# A nanobody against an SH3 domain-containing protein from Herbihabitans rhizosphaerae

Target sequence: MSAATQTREVPGVHEVAAVPRGATACYKVTTASLRIREAPNNNAKIVGFLKQGQIVRASTTVTVGFRELGPHRWSGSKFLAAVNAHC

Starting nanobody, numbered sequentially along the chain: QVQLVESGGGLVQPGGSLRLSCAASGFTLSDYLMGWFRQDPGKEREFVAALDRGSDLTAYADSVKGRFTISRDNAKNTLYLQMNNPKPEDTAVYYCARDKGNSDSLGAPGFAYWGQGTQVTVSS

Here is the predicted structure of the unmutated complex.
């Protein structure tokens, strides 16, 4: 499955929004705070946190227990529940 | 013989400040993600703040953001929670804990080596 090229219509700002390669869906964070790691493993550097209830776009593919949020941004799939919402 | 010992709790007035300490022994504190939690009687431990290993990356519960600051002193192997502008709702037993390294959640089940806790009481 090839990654879709996403284009943003606002000039000068669209290059910042990176998305995962391949199919994505919207997920709700189901724990108090969820780590964002730079690689899909528990030893990888933490690069941020997601809040409980936050809705994020992430890969539908699970890679060794992680979903990709974007380049170098991964979170554990256990704490991401698929939702029928826009993100 | 990993051990965490909290101290610095007590009675504080609303709008004042209090600093909690968590002295670590048996490990180097900066090698692990560390967290502060709090608990009311009969309730589960609630996430308050976390500080990642080897960096300035922090997370805070929304209820304390902007008022509490987590930090550490590597020379003293001690974690701190600076509590500014405390509210009666902040009354709880405060605990520090070490990340197990096997969970992506900052919820209590992902943490271990809980200290005994230190009571903070914010007068109304």
């Amino acid at each position: 499955m090839s990654a879709a090229t996403q284009t943003r219509e606002v000039p000068g700002v669209h290059e910042v929004a990176a998305v995962p390669r391949g199919a994505t869906a919207c997920y709700k964070v189901t724990t108090a705070s969820l780590r964002i790691r730079e690689a899909p493993n528990n030893n990888a550097k933490i690069v941020g946190f997601l809040k409980q209830g936050q809705i994020v776009r992430a890969s539908t593919t699970v890679t060794v227990g992680f979903r990709e949020l974007g380049p170098h941004r991964w979170s554990g799939s256990k704490f991401l529940a698929a939702v029928n919402a826009h993100c | 013989q990993v051990q965490l010992v909290e101290s610095g709790g007590g009675l504080v007035q609303p709008g004042g400040s209090l600093r909690l300490s968590c002295a670590a022994s048996g490990f180097t504190l900066s090698d692990y993600l560390m967290g502060w939690f709090r608990q009311d009687p009969g309730k589960e431990r609630e996430f308050v703040a976390a500080l990642d290993r080897g960096s300035d990356l922090t997370a805070y519960a929304d209820s304390v953001k902007g008022r509490f600051t987590i930090s550490r002193d590597n020379a003293k192997n001690t974690l701190y929670l600076q509590m500014n502008n405390p509210k009666p709702e902040d009354t709880a037993v405060y605990y520090c804990a070490r990340d197990k390294g096997n969970s992506d959640s900052l919820g209590a089940p992902g943490f271990a080596y809980w200290g005994q806790g230190t009571q903070v009481t914010v007068s109304s």

All structures and binding changes here come from a prediction model and its scoring of the interface, not from experiments.

## CDR3 and its neighbors

Q: Binder Arg53 grazes target Asn43, while Asp104 pairs with the backbone of target Arg35, salt-bridges Arg37 and rests on Phe66, Gly76 and Phe79. What follows from changing arginine 53 to serine and aspartate 104 to glutamine?

A: The mutant is inferior by the score and has no reliable pose. Glutamine may be too long for this site, though either replacement could be responsible.

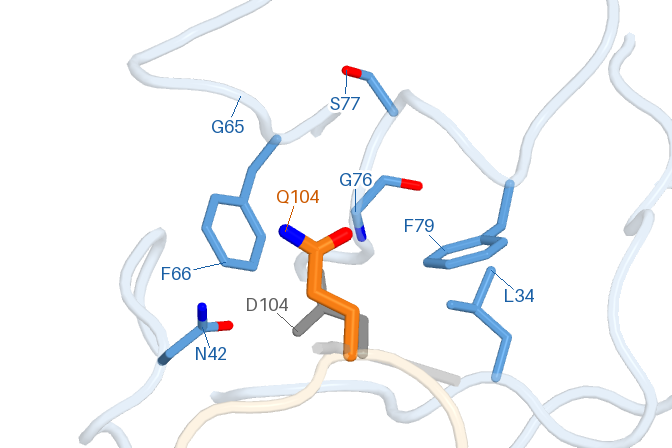
Aspartate 104 (gray) to glutamine (orange), with target residues including Asn42, Phe66 and Phe79 in blue. Throughout, dashed lines are the polar contacts of just the one model drawn; the text counts only contacts that most of the models share.

Q: Binder Ser105 hydrogen-bonds to target Thr31, and Leu106 pairs backbones with target Ser33 while lying against Arg35 and Phe49. How do serine 105 to glycine and leucine 106 to phenylalanine fare?

A: They bring a large predicted loss, with docking uncertain. Glycine lacks the hydroxyl, and the ring may crowd leucine's site.

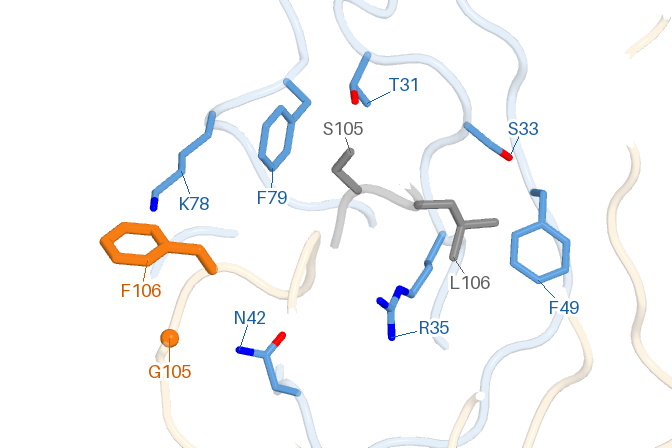
Both replacements, overlaid on the earlier pose, near target Thr31, Ser33 and Phe49.

Q: Binder Asn102 brushes target Asn42, and Leu106 contacts target Ser33, Arg35 and Phe49. What about asparagine 102 to lysine with leucine 106 to aspartate?

A: This is predicted to be deleterious, and no clear pose emerges. Aspartate probably suits Phe49 poorly, and lysine adds positive charge near an already positive surface.

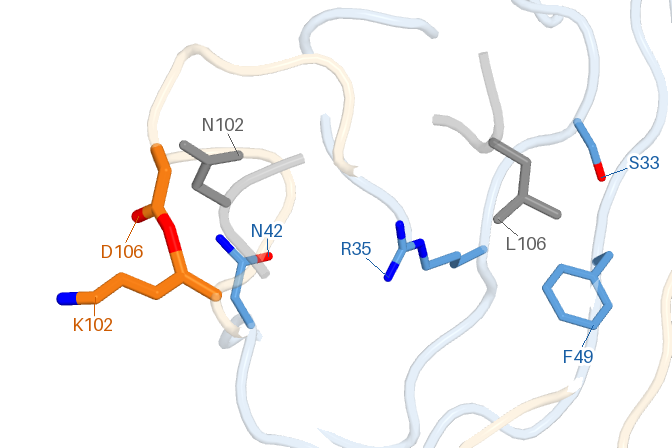
Lys102 and Asp106, overlaid on the earlier pose, with target Arg35, Asn42 and Phe49.

## The surface around target Phe49

Q: Binder Leu57 lies along target Ile46 through Phe49, and Gly101 skims target Asn42. What happens with leucine 57 to valine and glycine 101 to aspartate?

A: The mutant is far inferior by the score and cannot be placed reliably. Valine's shorter reach may weaken the packing, or aspartate may disturb CDR3.

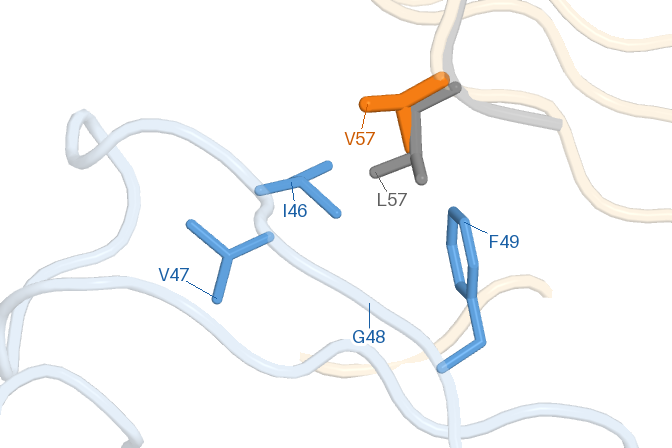
Leucine 57 to valine beside target Ile46, Val47, Gly48 and Phe49.

Q: Binder Leu57 and Ala59 both touch target Phe49. What is the effect of leucine 57 to isoleucine and alanine 59 to phenylalanine?

A: A predicted loss follows, with the pose unresolved. Both remain hydrophobic, so shape is the likelier problem: isoleucine branches near the backbone, and phenylalanine needs much more room.

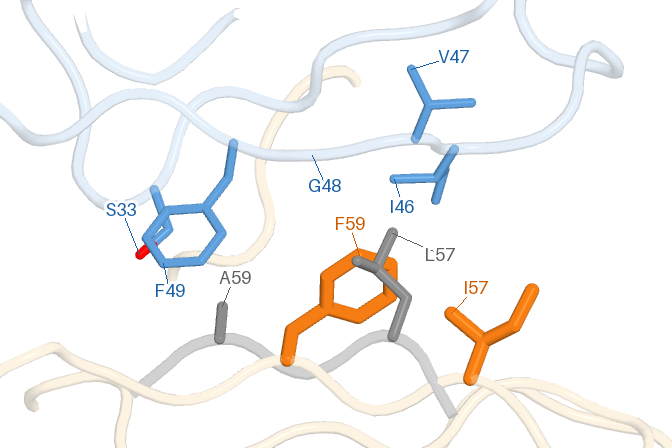
Ile57 and Phe59 near target Ile46 and Phe49.

Q: Binder Gly101 barely reaches target Asn42, whereas Leu106 sits against target Ser33 and Phe49. How does glycine 101 to glutamine with leucine 106 to threonine compare?

A: It is predicted to be strongly deleterious and gives no dependable pose. Small, polar threonine may cover Phe49 poorly, although glutamine could contribute.

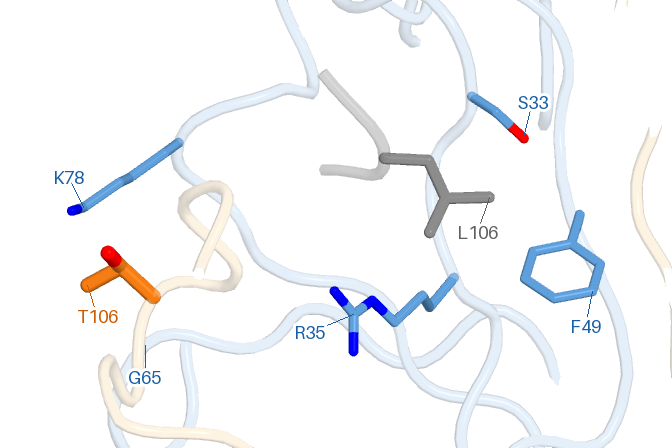
Leucine 106 to threonine, overlaid on the earlier pose, with target Ser33, Arg35 and Phe49.

## Around target Arg35 and Arg37

Q: Binder Ala59 touches target Phe49, and Ser103 makes a backbone hydrogen bond to target Arg35. What comes of alanine 59 to valine and serine 103 to asparagine?

A: By the score the mutant is inferior, and its placement is uncertain. Both side chains grow, perhaps where space is tight.

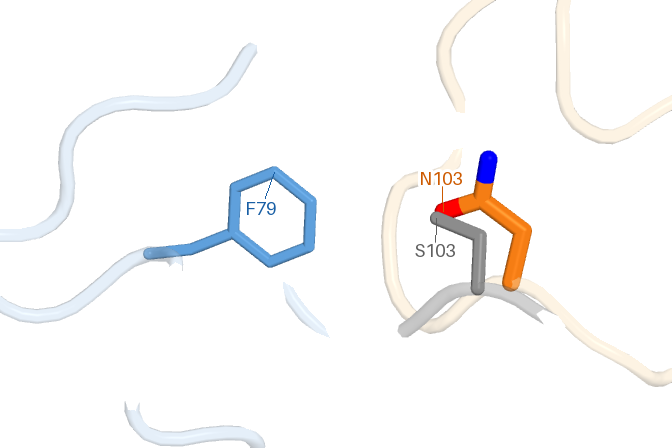
Serine 103 to asparagine, with target Phe79.

Q: Binder Asp99 salt-bridges target Arg35, and Ser105 hydrogen-bonds to target Thr31 and touches Phe79. What about aspartate 99 to glutamate with serine 105 to alanine?

A: The predicted loss is large, with no trustworthy pose. Glutamate keeps the charge, whereas alanine removes a hydrogen-bonding hydroxyl, making it the likelier cause.

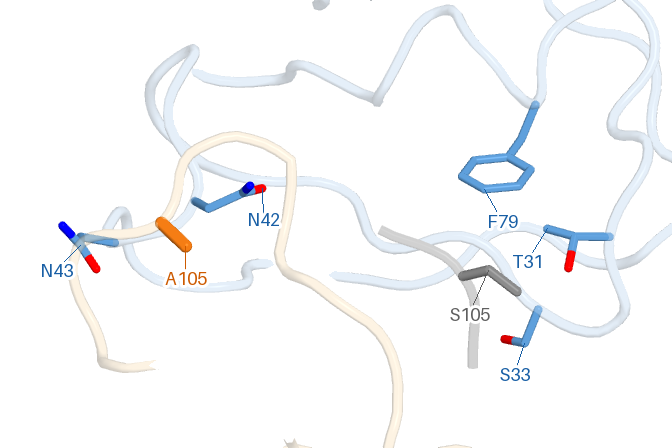
Serine 105 to alanine, overlaid on the earlier pose, near target Thr31 and Phe79.

Q: Binder Asp52 grazes target Ile46, and Asp99 salt-bridges target Arg35. What follows from aspartate 52 to glutamate and aspartate 99 to glutamate?

A: The result is a large predicted gain, and this mutant becomes the working design. Glu99 keeps its salt bridge, while Glu52 adds another to Arg35 and packs against Ile46 and Phe49. Binder Asn102 gains hydrogen bonds to target Arg37, though Leu57 loses target Gly48 and Phe49, and Arg53 nears the like-charged Arg35. Glu52's extra carbon plausibly supplies the needed reach, but neither replacement is tested alone.

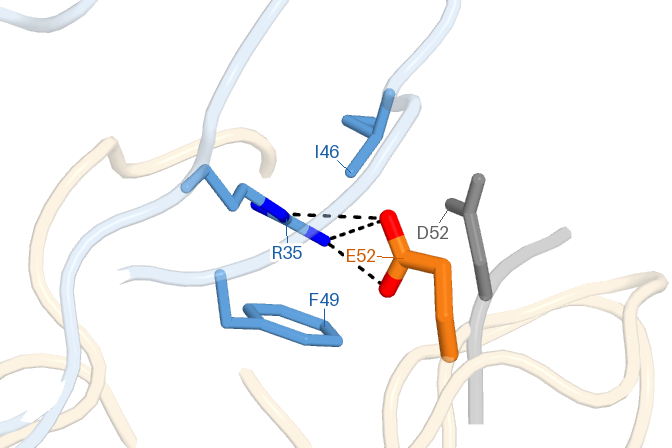
Aspartate 52 to glutamate beside target Arg35, Ile46 and Phe49.

Q: Binder Glu52 salt-bridges target Arg35, to which Ser103 makes a backbone hydrogen bond. How do glutamate 52 to glutamine and serine 103 to tyrosine fare?

A: They are predicted to be strongly deleterious, leaving the docking unclear. Neutral glutamine cannot form the salt bridge, and tyrosine may be too bulky.

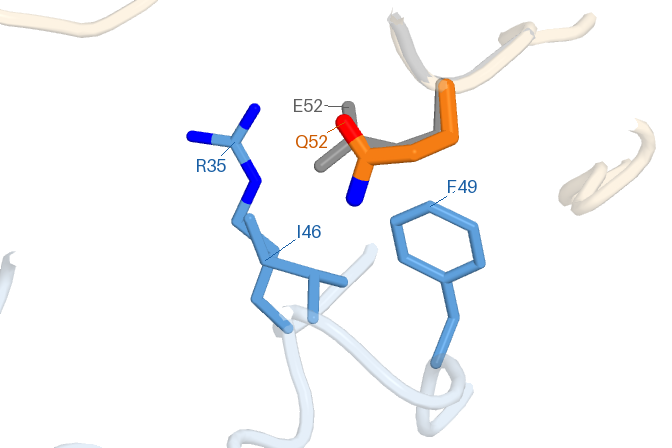
Glutamate 52 to glutamine, overlaid on the earlier pose, with target Arg35, Ile46 and Phe49.

Q: Binder Leu33 rests on target Phe49, and Asp104 salt-bridges target Arg37. What happens with leucine 33 to methionine and aspartate 104 to asparagine?

A: This mutant is far inferior by the score. Met33 leaves Phe49 and only brushes target Arg35. Asn104 trades the salt bridge for hydrogen bonds to target Arg37 and Asn42, keeping its backbone pairing and aromatic contacts. Either the lost packing or the lost charge could explain the result.

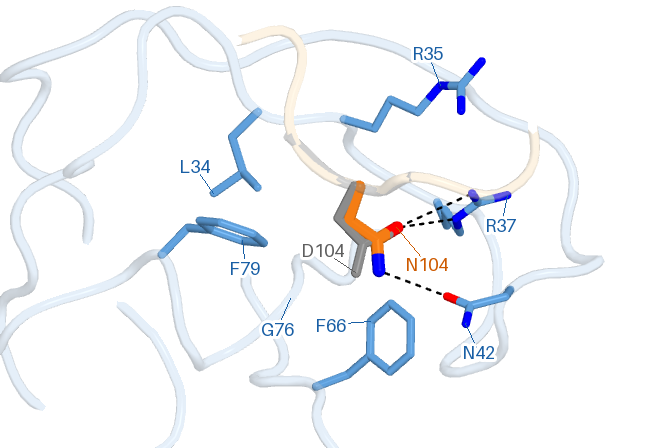
Aspartate 104 to asparagine among target Arg35, Arg37, Asn42, Phe66 and Phe79.

Q: Binder Asp104 still salt-bridges target Arg37, and Gly107 skims target Thr31 and Ala32. What about aspartate 104 to asparagine with glycine 107 to serine?

A: The pair is predicted to be beneficial and joins the working design. Asn104 again hydrogen-bonds to target Arg37 and Asn42, Ser107 only grazes Thr31, and binder Arg53 is no longer close to Arg35. Position 104 thus appears not to need a charge, which points to Met33 as the previous mutant's problem. Credit for this gain remains shared.

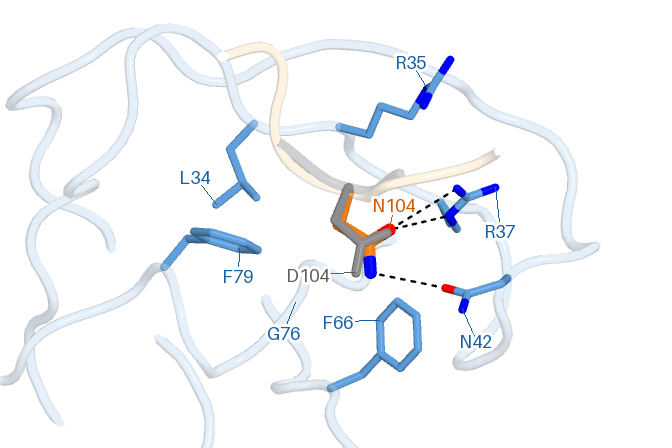
Aspartate 104 to asparagine, with target Arg37, Asn42, Phe66 and Phe79.

Q: Binder Glu52 salt-bridges target Arg35, and Leu106 lies against target Ser33 and Phe49. What is the effect of glutamate 52 to lysine and leucine 106 to alanine?

A: A large predicted loss results, without a settled pose. Lysine probably repels Arg35, and alanine gives up most of leucine's packing surface.

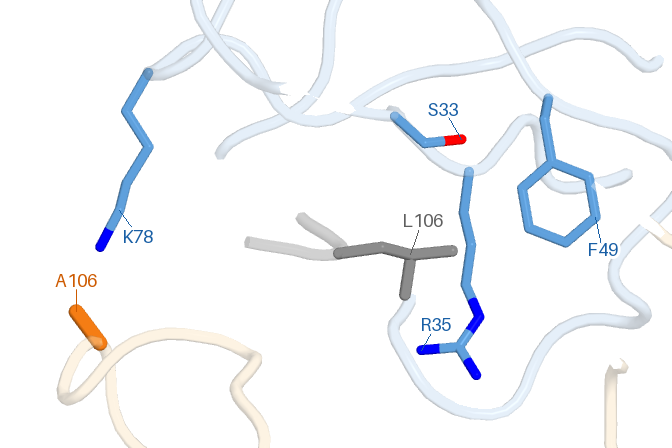
Leucine 106 to alanine, overlaid on the earlier pose, near target Ser33 and Phe49.

## The rim of the interface

Q: Binder Ser103 makes backbone hydrogen bonds to target Arg35 and Arg37, and Ser107 brushes target Thr31. How does serine 103 to asparagine with serine 107 to tyrosine compare?

A: It is far inferior by the score, and its pose is doubtful. Every mutant enlarging position 103 has lost ground, suggesting a constrained loop, though Tyr107 could also interfere.

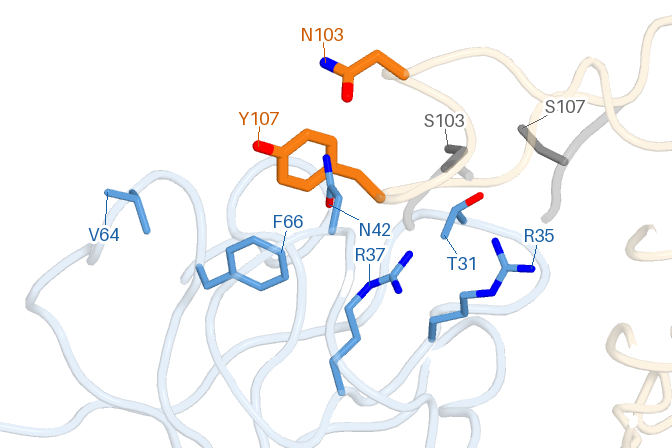
Asn103 and Tyr107, overlaid on the earlier pose, with target Thr31, Arg35 and Arg37.

Q: Binder Gly101 and Gly110 have no lasting contact with the target. What comes of glycine 101 to arginine and glycine 110 to alanine?

A: They give a predicted gain and enter the working design. Arg101 merely grazes target Arg35 and Ala110 makes no steady contact, so contacts do not explain it. Replacing flexible glycines may steady CDR3.

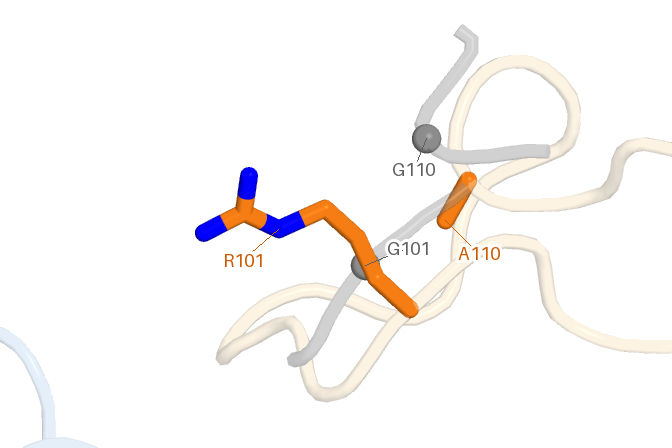
Arg101 and Ala110, with no target residue close enough to draw.

Q: Neither binder Arg53 nor Gly54 consistently touches the target. What follows from arginine 53 to lysine and glycine 54 to tyrosine?

A: The change is predicted to be neutral, so the working design stays. Lys53 sits near the like-charged target Arg35, and Tyr54 finds no steady partner.

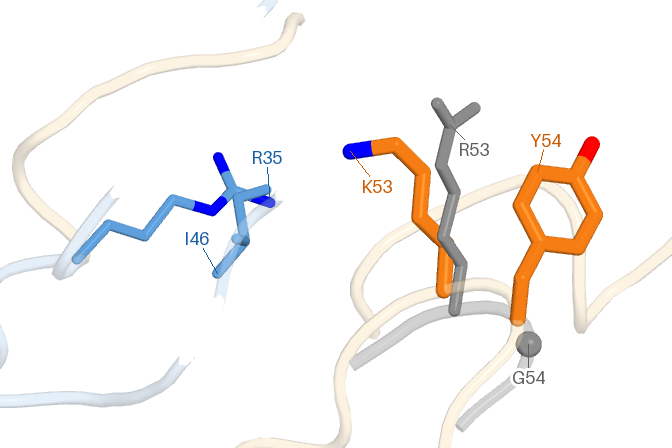
Lys53 and Tyr54, with target Arg35 and Ile46.

## What the target asks of a binder

The best design carries Glu52, Glu99, Arg101, Asn104, Ser107 and Ala110. It is far superior to the start by the score, with a confidently modelled interface.

Final sequence: QVQLVESGGGLVQPGGSLRLSCAASGFTLSDYLMGWFRQDPGKEREFVAALERGSDLTAYADSVKGRFTISRDNAKNTLYLQMNNPKPEDTAVYYCAREKRNSNSLSAPAFAYWGQGTQVTVSS

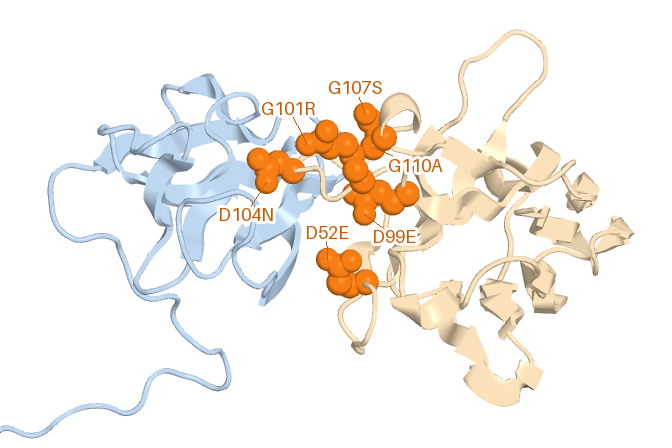
The final complex, with the target pale blue, the binder pale orange and the changed side chains as orange spheres.

The predictions favor glutamates at binder positions 52 and 99, both pairing with target Arg35. They also favor a compact, polar CDR3 tip: Asn102, Ser103 and Asn104 hydrogen-bond around target Arg35, Arg37 and Asn42, while Ser105 bonds to Thr31. Binder positions 104 and 106 pair backbones with the target strand at Arg35 and Ser33.

The modelled packing relies on binder Leu33, Ala59 and Leu106 against target Phe49, with Leu57 on Ile46 and Val47. In the framework, Phe47 covers target Ala32 and Ser33, and Asp62 salt-bridges target Lys51.

The predictions argue against removing the negative charge at 52 or the hydroxyl at 105, enlarging 59 or 103, and replacing the leucines at 33, 57 or 106. Because replacements always come in pairs, each of these warnings is an inference.